# Side-chain swaps in a minibinder for inorganic pyrophosphatase

On bacterial inorganic pyrophosphatase, an 81-residue helical minibinder covers a surface made largely of loops. One loop presents histidines and tyrosines, another leucines and lysines, and a nearby helix adds a phenylalanine. All structures and binding outcomes described here are computed, not measured.

Target sequence: MAPLPPEPVPDLALAADDPAAFWRAIDEIVNNSRLVIDRPAGSHHPKYRHVTYPLDYGYLADTASMDGGGIDVWRGRSGSTEPVAIACTVDLLKKDSEIKILLGCTPQEVETVLRFHNSSKYMKAIVVTRP

Starting binder: MTNKEILEKYIEILKKNPDEVTFSELEAMLDVAEEIKIKNNDPELDALFDEAFDLIGDIAEEKADQNPERAARIAMRHINH

Predicted structure:
């Protein structure tokens, strides 16, 4: 049975197997949510003061993730808010998985984020790059 | 020893003699505690894990000047959990 054509999302043209629709949905949630950078690049973790954040780290206000806070984001040094990748994390201690949206990151900055989230044997991450 | 007895012993050591616990010992305790946490869904073990986990992180941070690289590796296991 052939699928029905998808209904258009505002400002998006949708097809049943269109991978670009996922990224347009990421664009929508980023563009319509307030970005909060609560860990600027170079800042120290509040408890582990010798650990610094290599890039701006924060979240999208009024969105939800597994930890009950907003969807986490990393922002590259350019300051661009264009979504260029997502990091998919699995945390065996919390027994959850999350996505983190990478905004305006260069390939080197994407690698930095990946290393950050692969820092223990019980937290693992992969990156899915936007085509 | 049971998983409960292991975690209780770690907590006792970490509270009594924190200055005498080496980074190698902290790392070994953390490895064992994490394995217990991952393989169990027991609220009592979870509470003991949380206490041991927090103590290890606190002690590693207090000792960080002695070995910043090892302290950072322990800290990273705490930050993204």
């Amino acid at each position: 049975m052939a699928p029905l054509p998808p209904e258009p999302v505002p400002d998006l043209a949708l097809a049943a197997d269109d991978p670009a629709a996922f990224w347009r949905a990421i664009d929508e949630i980023v563009n319509n949510s307030r970005l909060v950078i609560d860990r600027p690049a170079g800042s120290h973790h509040p408890k582990y003061r010798h650990v610094t954040y290599p890039l701006d780290y924060g979240y999208l206000a009024d969105t939800a993730s597994m930890d009950g806070g907003g969807i986490d984001v990393w922002r590259g040094r350019s300051g661009s808010t264009e979504p260029v990748a997502i990091a998919c994390t699995v945390d065996l201690l919390k027994k959850d998985s999350e996505i983190k949206i990478l905004l305006g990151c260069t390939p080197q900055e994407v690698e930095t984020v990946l290393r950050f989230h692969n820092s223990s044997k019980y937290m693992k991450a992969i990156v899915v790059t936007r085509p | 020893m049971t998983n409960k007895e292991i975690l209780e012993k770690y907590i006792e050591i970490l509270k009594k003699n924190p200055d005498e616990v080496t980074f190698s010992e902290l790392e070994a305790m953390l490895d064992v505690a994490e394995e217990i946490k991952i393989k169990n869904n027991d609220p009592e073990l979870d509470a003991l894990f949380d206490e041991a986990f927090d103590l290890i992180g606190d002690i590693a941070e207090e000792k960080a000047d002695q070995n910043p690289e090892r302290a950072a590796r322990i800290a990273m296991r705490h930050i993204n959990h």

Each candidate is made from the reference, the best design so far, and compared with it. Target residues are labelled as such; all others belong to the binder.

## E35R, K37I, R77L and H81F

In helix 2, E35 hydrogen-bonds to target Y122 and K37 touches target L93. R77 in helix 4 meets target S120, and terminal H81 meets target L93 and K94. The swaps are predicted to be neutral, so the reference stays. F81 moves to target F116 and its neighbours and L77 reaches target L93, while R35 loses its bond. Gains and losses may cancel.

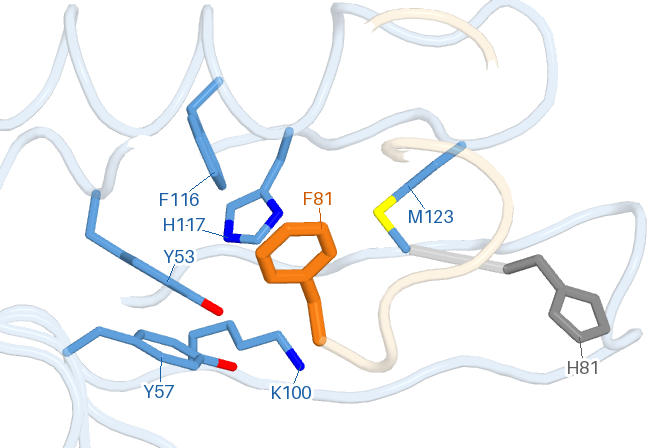
H81F near target F116, H117 and M123, with the old side chain gray, the new orange and target residues blue. In every panel, a dashed line is a polar contact in that particular model; only those that persist from model to model count as bonds in the text.

## K37F

K37 lies against target L93. With phenylalanine here, the candidate scores below the reference. The ring keeps that contact, but the backbone hydrogen bond between N40 and target K95 disappears, suggesting that its bulk disturbs the adjoining loop.

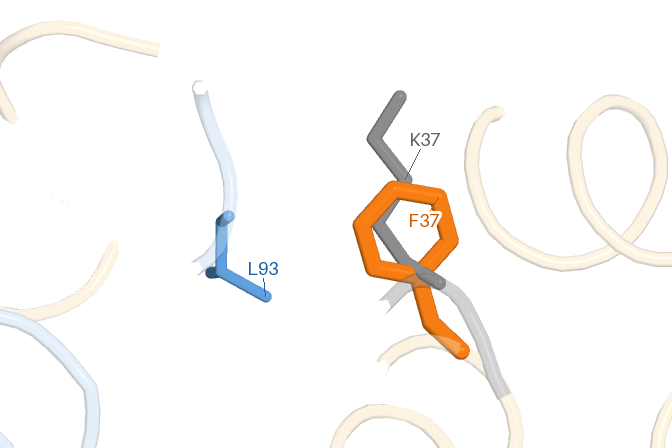
K37F beside target L93.

## N41F, D58Q, I79W and N80M

N41 hydrogen-bonds to target K95, and D58 forms a salt bridge with target K47. I79 nestles among target H45, Y48 and V51, while N80 bonds to the backbone of target F116. Predicted affinity decreases sharply. W79 finds hydrogen bonds to target H45 and Y53, but the other swaps erase their original polar links, which may cost more.

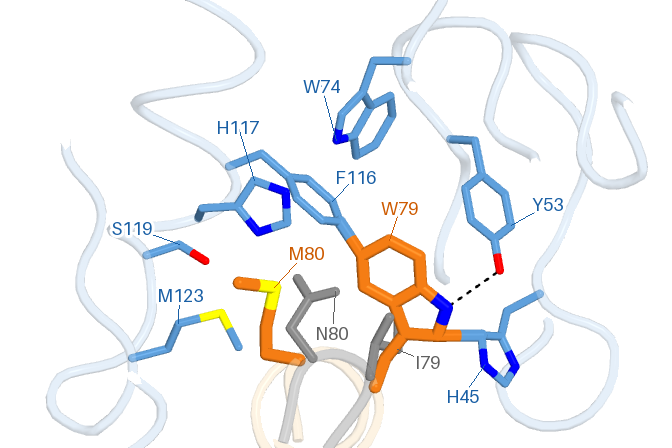
I79W and N80M near target H45, Y53, F116 and M123.

## A72Q, M76H, H78L and H81A

In helix 4, A72 grazes target H50, M76 contacts target V51, F116 and S119, and H78 meets target Y48. H81 rests on target L93 and K94. The combination is predicted to be deleterious. Q72 and H76 gain hydrogen bonds, but A81 makes little contact. Losing terminal packing or the nonpolar methionine could be responsible.

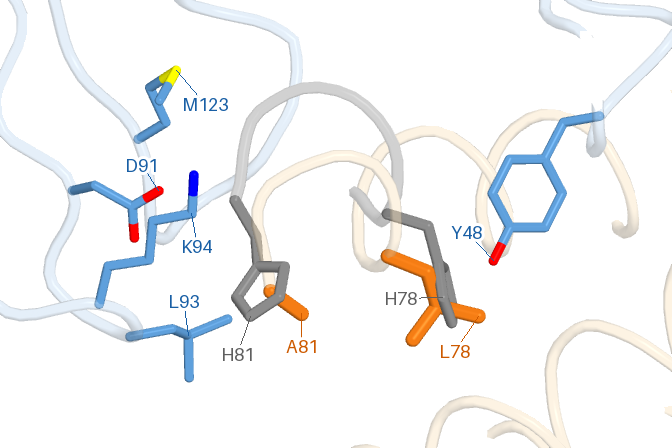
H81A and H78L near target Y48, L93 and K94.

## R77H

R77 leans on target S120. Histidine is predicted to be neutral and is not kept. It only brushes target L93 and S120, so the arginine's packing seems dispensable.

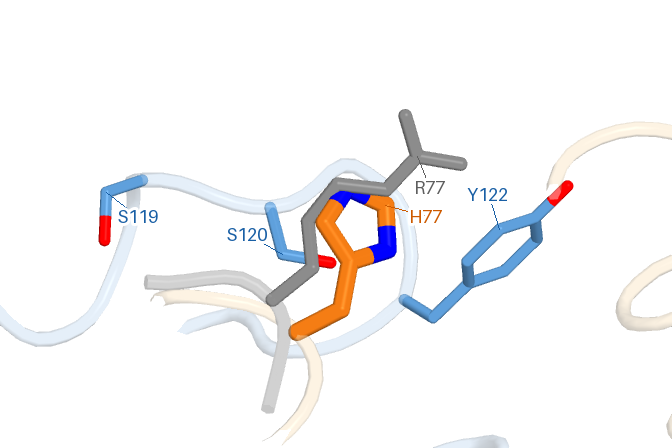
R77H near target S119, S120 and Y122.

## E61N

E61 in helix 3 touches target Y48 and hydrogen-bonds to the backbone of target R49. The candidate scores level with the reference, which stays. N61 keeps the packing and bonds to the backbone of target K47 instead, apparently an even trade.

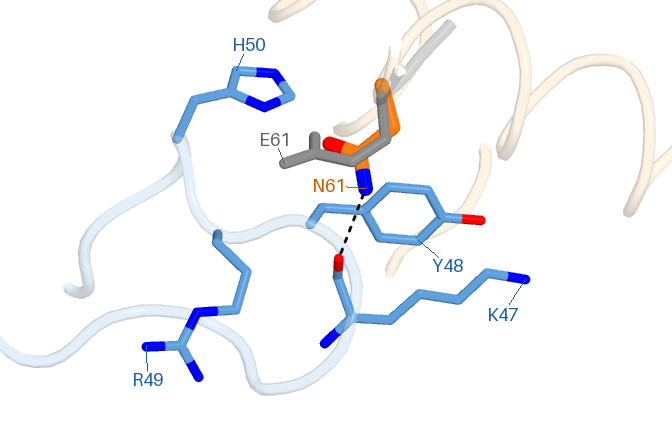
E61N beside target K47, Y48 and R49.

## N41D

Loop residue N41 hydrogen-bonds to target K95. Predicted affinity is essentially unchanged, and the swap is dropped. Although aspartate could pair with lysine, D41 makes no lasting contact. A new bond from D65 to target H50 may compensate.

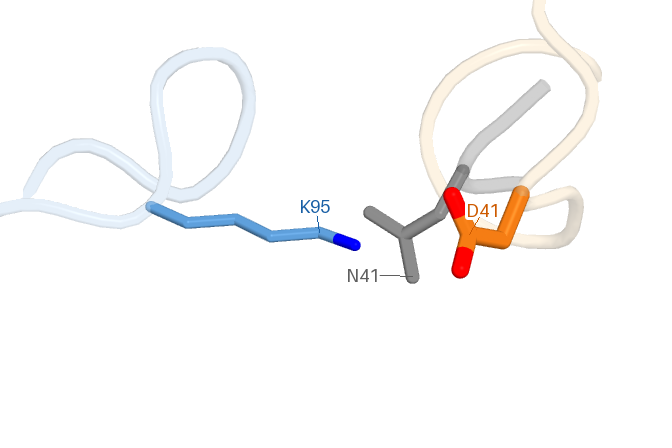
N41D near target K95.

## E34D, E35R, A64E and I79L

E34 and E35 contact target Y122, A64 meets target H50, and I79 sits against target H45, Y48 and V51. This candidate scores far below the reference. No reliable bound arrangement emerges, so contacts cannot explain the loss.

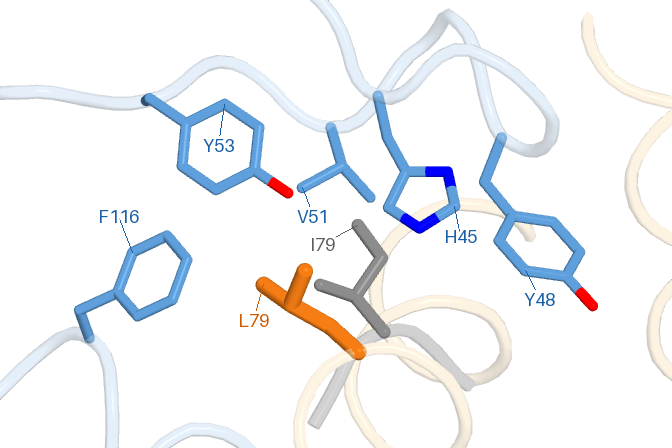
I79L with target H45, Y48 and V51.

## E61N, R77H, I79V and H81S

E61 and I79 contact the loop bearing target Y48, R77 touches target S120, and H81 lies on target L93 and K94. Predicted affinity increases, and all four swaps enter the reference.

V79 keeps the isoleucine's partners and adds target F116, while S81 retains a backbone bond to target K94. A compact, branched side chain may fit better among these aromatic rings. E61N and R77H are each neutral alone, which points toward the other swaps or a joint effect.

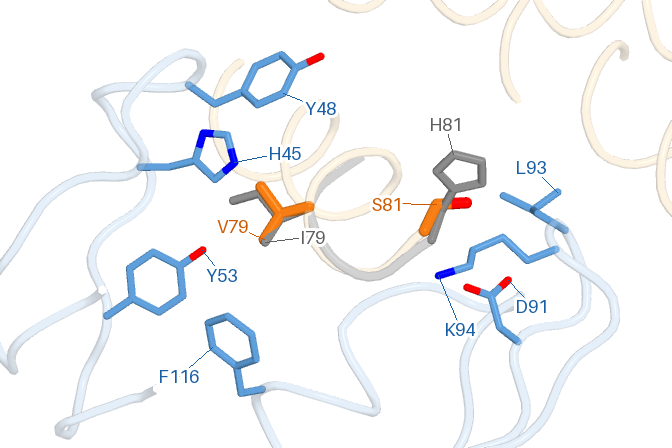
I79V and H81S near target H45, Y48, K94 and F116.

## E35Q

In the new reference, E35 only skims target Y122. Glutamine is predicted to be neutral and is not retained. It hydrogen-bonds to that tyrosine, perhaps gaining little over bonding to water.

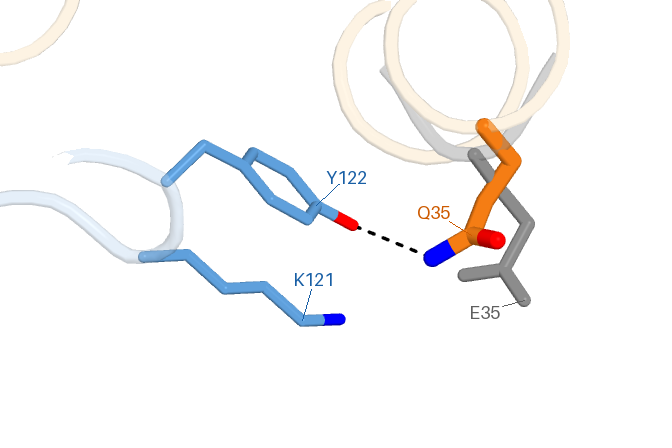
E35Q near target K121 and Y122.

## F53A and A75H

F53 in helix 3 presses on target L93, and A75 in helix 4 on target Y48. The pair is predicted to be strongly deleterious. A53 loses contact, whereas H75 still meets the tyrosine. Lost hydrophobic packing is a plausible cause, though crowding by histidine may contribute.

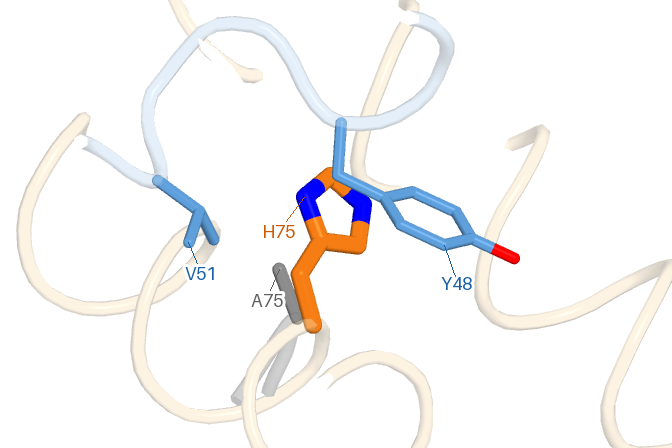
A75H beside target Y48 and V51.

## I38V

I38 in helix 2 contacts target L92 and Y122. The valine candidate scores above the reference and replaces it. V38 keeps both partners with one carbon fewer, and distant N80 gains contacts with target F116 and S119. The smaller side chain may let the binder settle more comfortably.

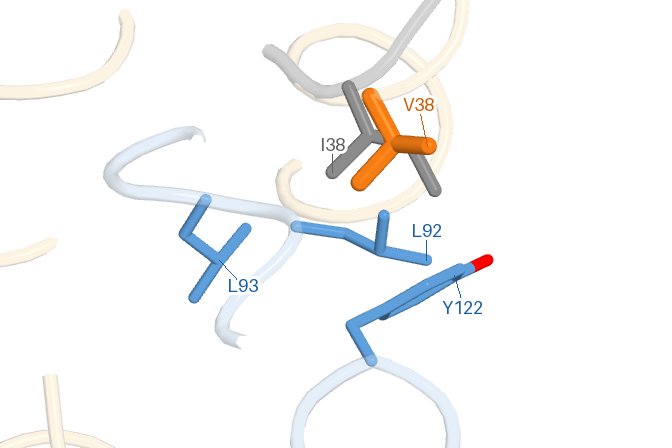
I38V beside target L92, L93 and Y122.

## K37F and N80V

K37 touches target L93, while N80 hydrogen-bonds to target S119 and the backbone of target F116. Predicted affinity decreases greatly. Both replacements preserve packing, but V80 lacks those bonds. Since K37F is unfavorable alone in the starting design, it probably contributes here.

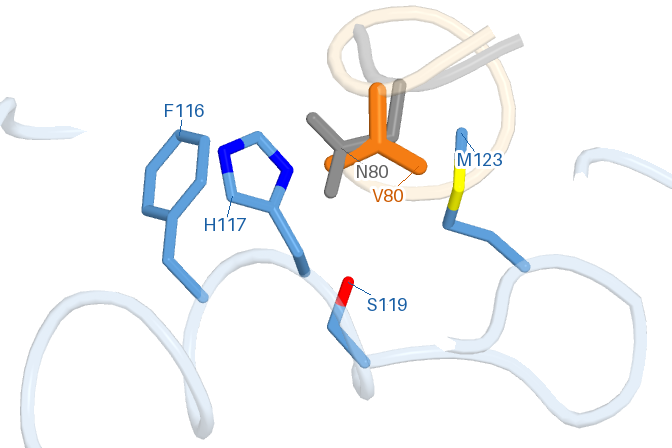
N80V near target F116, S119 and M123.

## K37V, P68D, A72E and M76R

K37 meets target L93, P68 and A72 touch target H50, and M76 lies across target V51, F116 and S119. The candidate scores far below the reference. The binder shifts, and none of the newly charged residues holds a contact. Charge seems ill suited to this face of helix 4, although no swap is isolated.

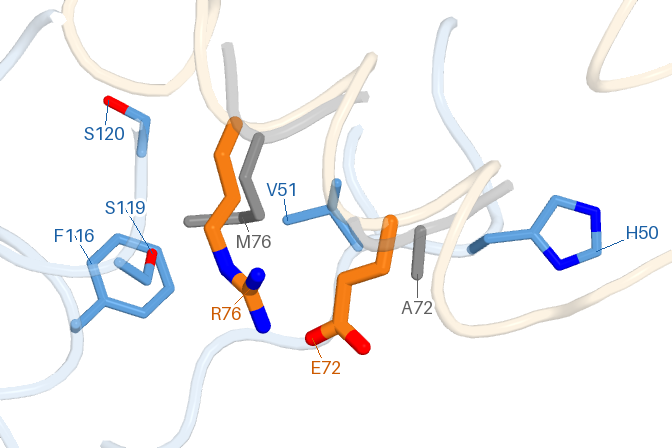
M76R and A72E near target H50, V51 and F116.

## N80V

N80 uses its polar links to target F116 and S119 alongside packing against target M123. Alone, valine is predicted to be neutral, and asparagine stays. V80 keeps the packing, while a new bond from S81 to target D91 may offset the lost ones. This further implicates K37F in the earlier pair.

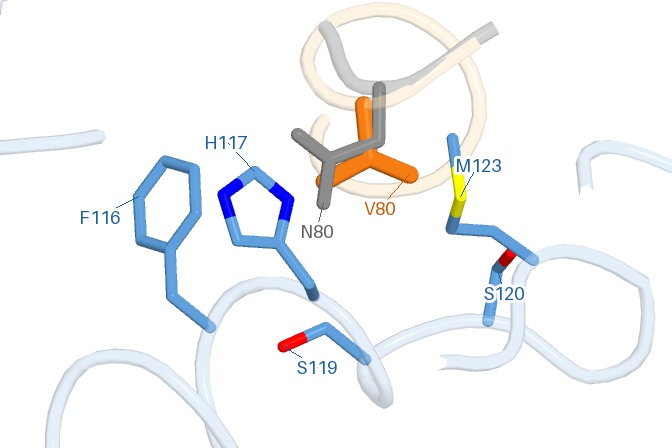
N80V with target F116, H117, S119 and M123.

## D65E and A75T

D65 in helix 3 forms a salt bridge with target R49, and A75 touches target Y48. The pair is predicted to be beneficial and joins the reference. E65 loses the bridge, but T75 keeps its tyrosine contact, and both T75 and A71 now lie against and hydrogen-bond to target H50. Threonine's methyl and hydroxyl groups plausibly suit this polar, aromatic patch, though neither swap is tested alone.

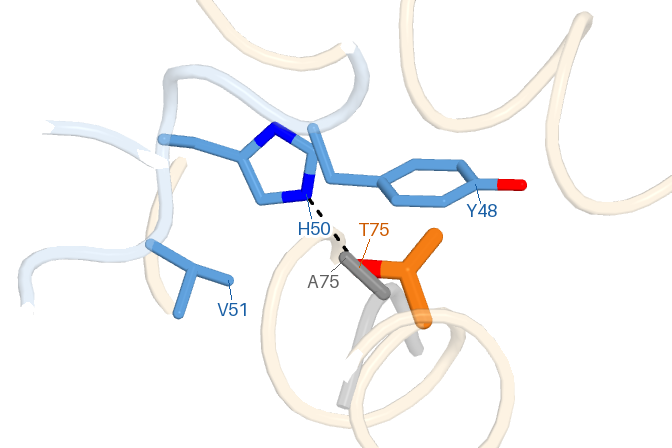
A75T beside target Y48, H50 and V51.

## A72H

A72 scarcely reaches target H50 and V51. Predicted affinity holds steady, and the reference stands. Histidine engages them no more closely, suggesting a peripheral position.

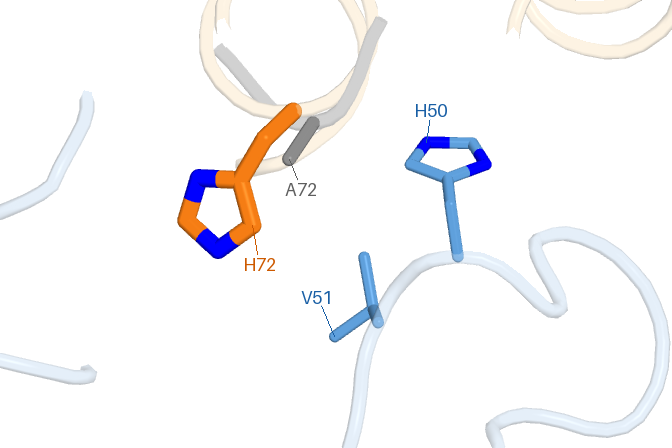
A72H near target H50 and V51.

## A71S

A71 rests against target H50 and shares a backbone hydrogen bond with it. Serine is predicted to be deleterious and is discarded. Both S71 and T75 lose contact with that histidine, so the added hydroxyl may upset a close fit.

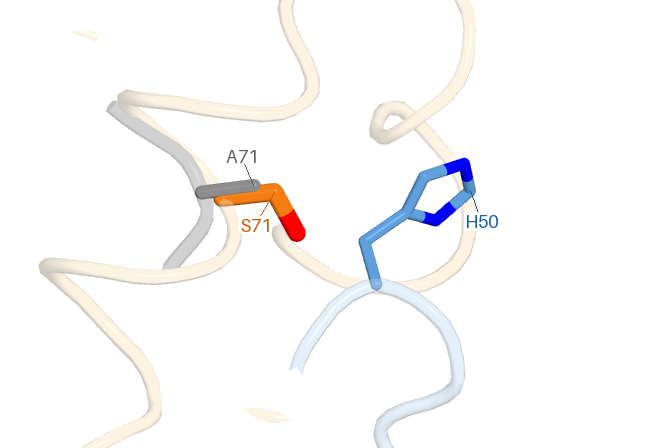
A71S beside target H50.

## The design with I38V, E61N, D65E, A75T, R77H, I79V and H81S

The best design carries these seven swaps, scores far above the start and has a confidently predicted interface.

Final binder: MTNKEILEKYIEILKKNPDEVTFSELEAMLDVAEEIKVKNNDPELDALFDEAFDLIGDIANEKAEQNPERAARITMHHVNS

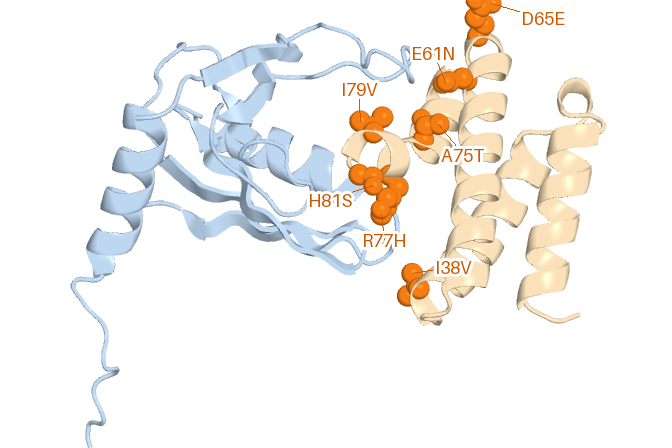
The final complex, with the target pale blue, the binder pale orange and changed side chains as orange spheres.

## What this target wants from a binder

The predictions favor nonpolar packing around target L92, L93 and Y122, supplied by V38, F49, F53 and the side chains of E34 and K37. Around target Y48, H50 and F116, they favor compact residues on helix 4: alanine at 71, threonine at 75 and valine at 79, beside the flexible, nonpolar M76.

Polar links complete the modelled interface. D58 and N61 engage target K47, the N40–N41 loop holds target K95, and H77 bonds to target D91 and S120. Positions 35, 41, 61, 72, 77 and 80 each tolerate the single swap tried.

The predictions argue directly against phenylalanine at 37 and serine at 71. With less certainty, because these swaps come in groups, they discourage trimming F53, neutralizing D58, placing large rings at 75 or 79, and adding charge at 68, 72 and 76.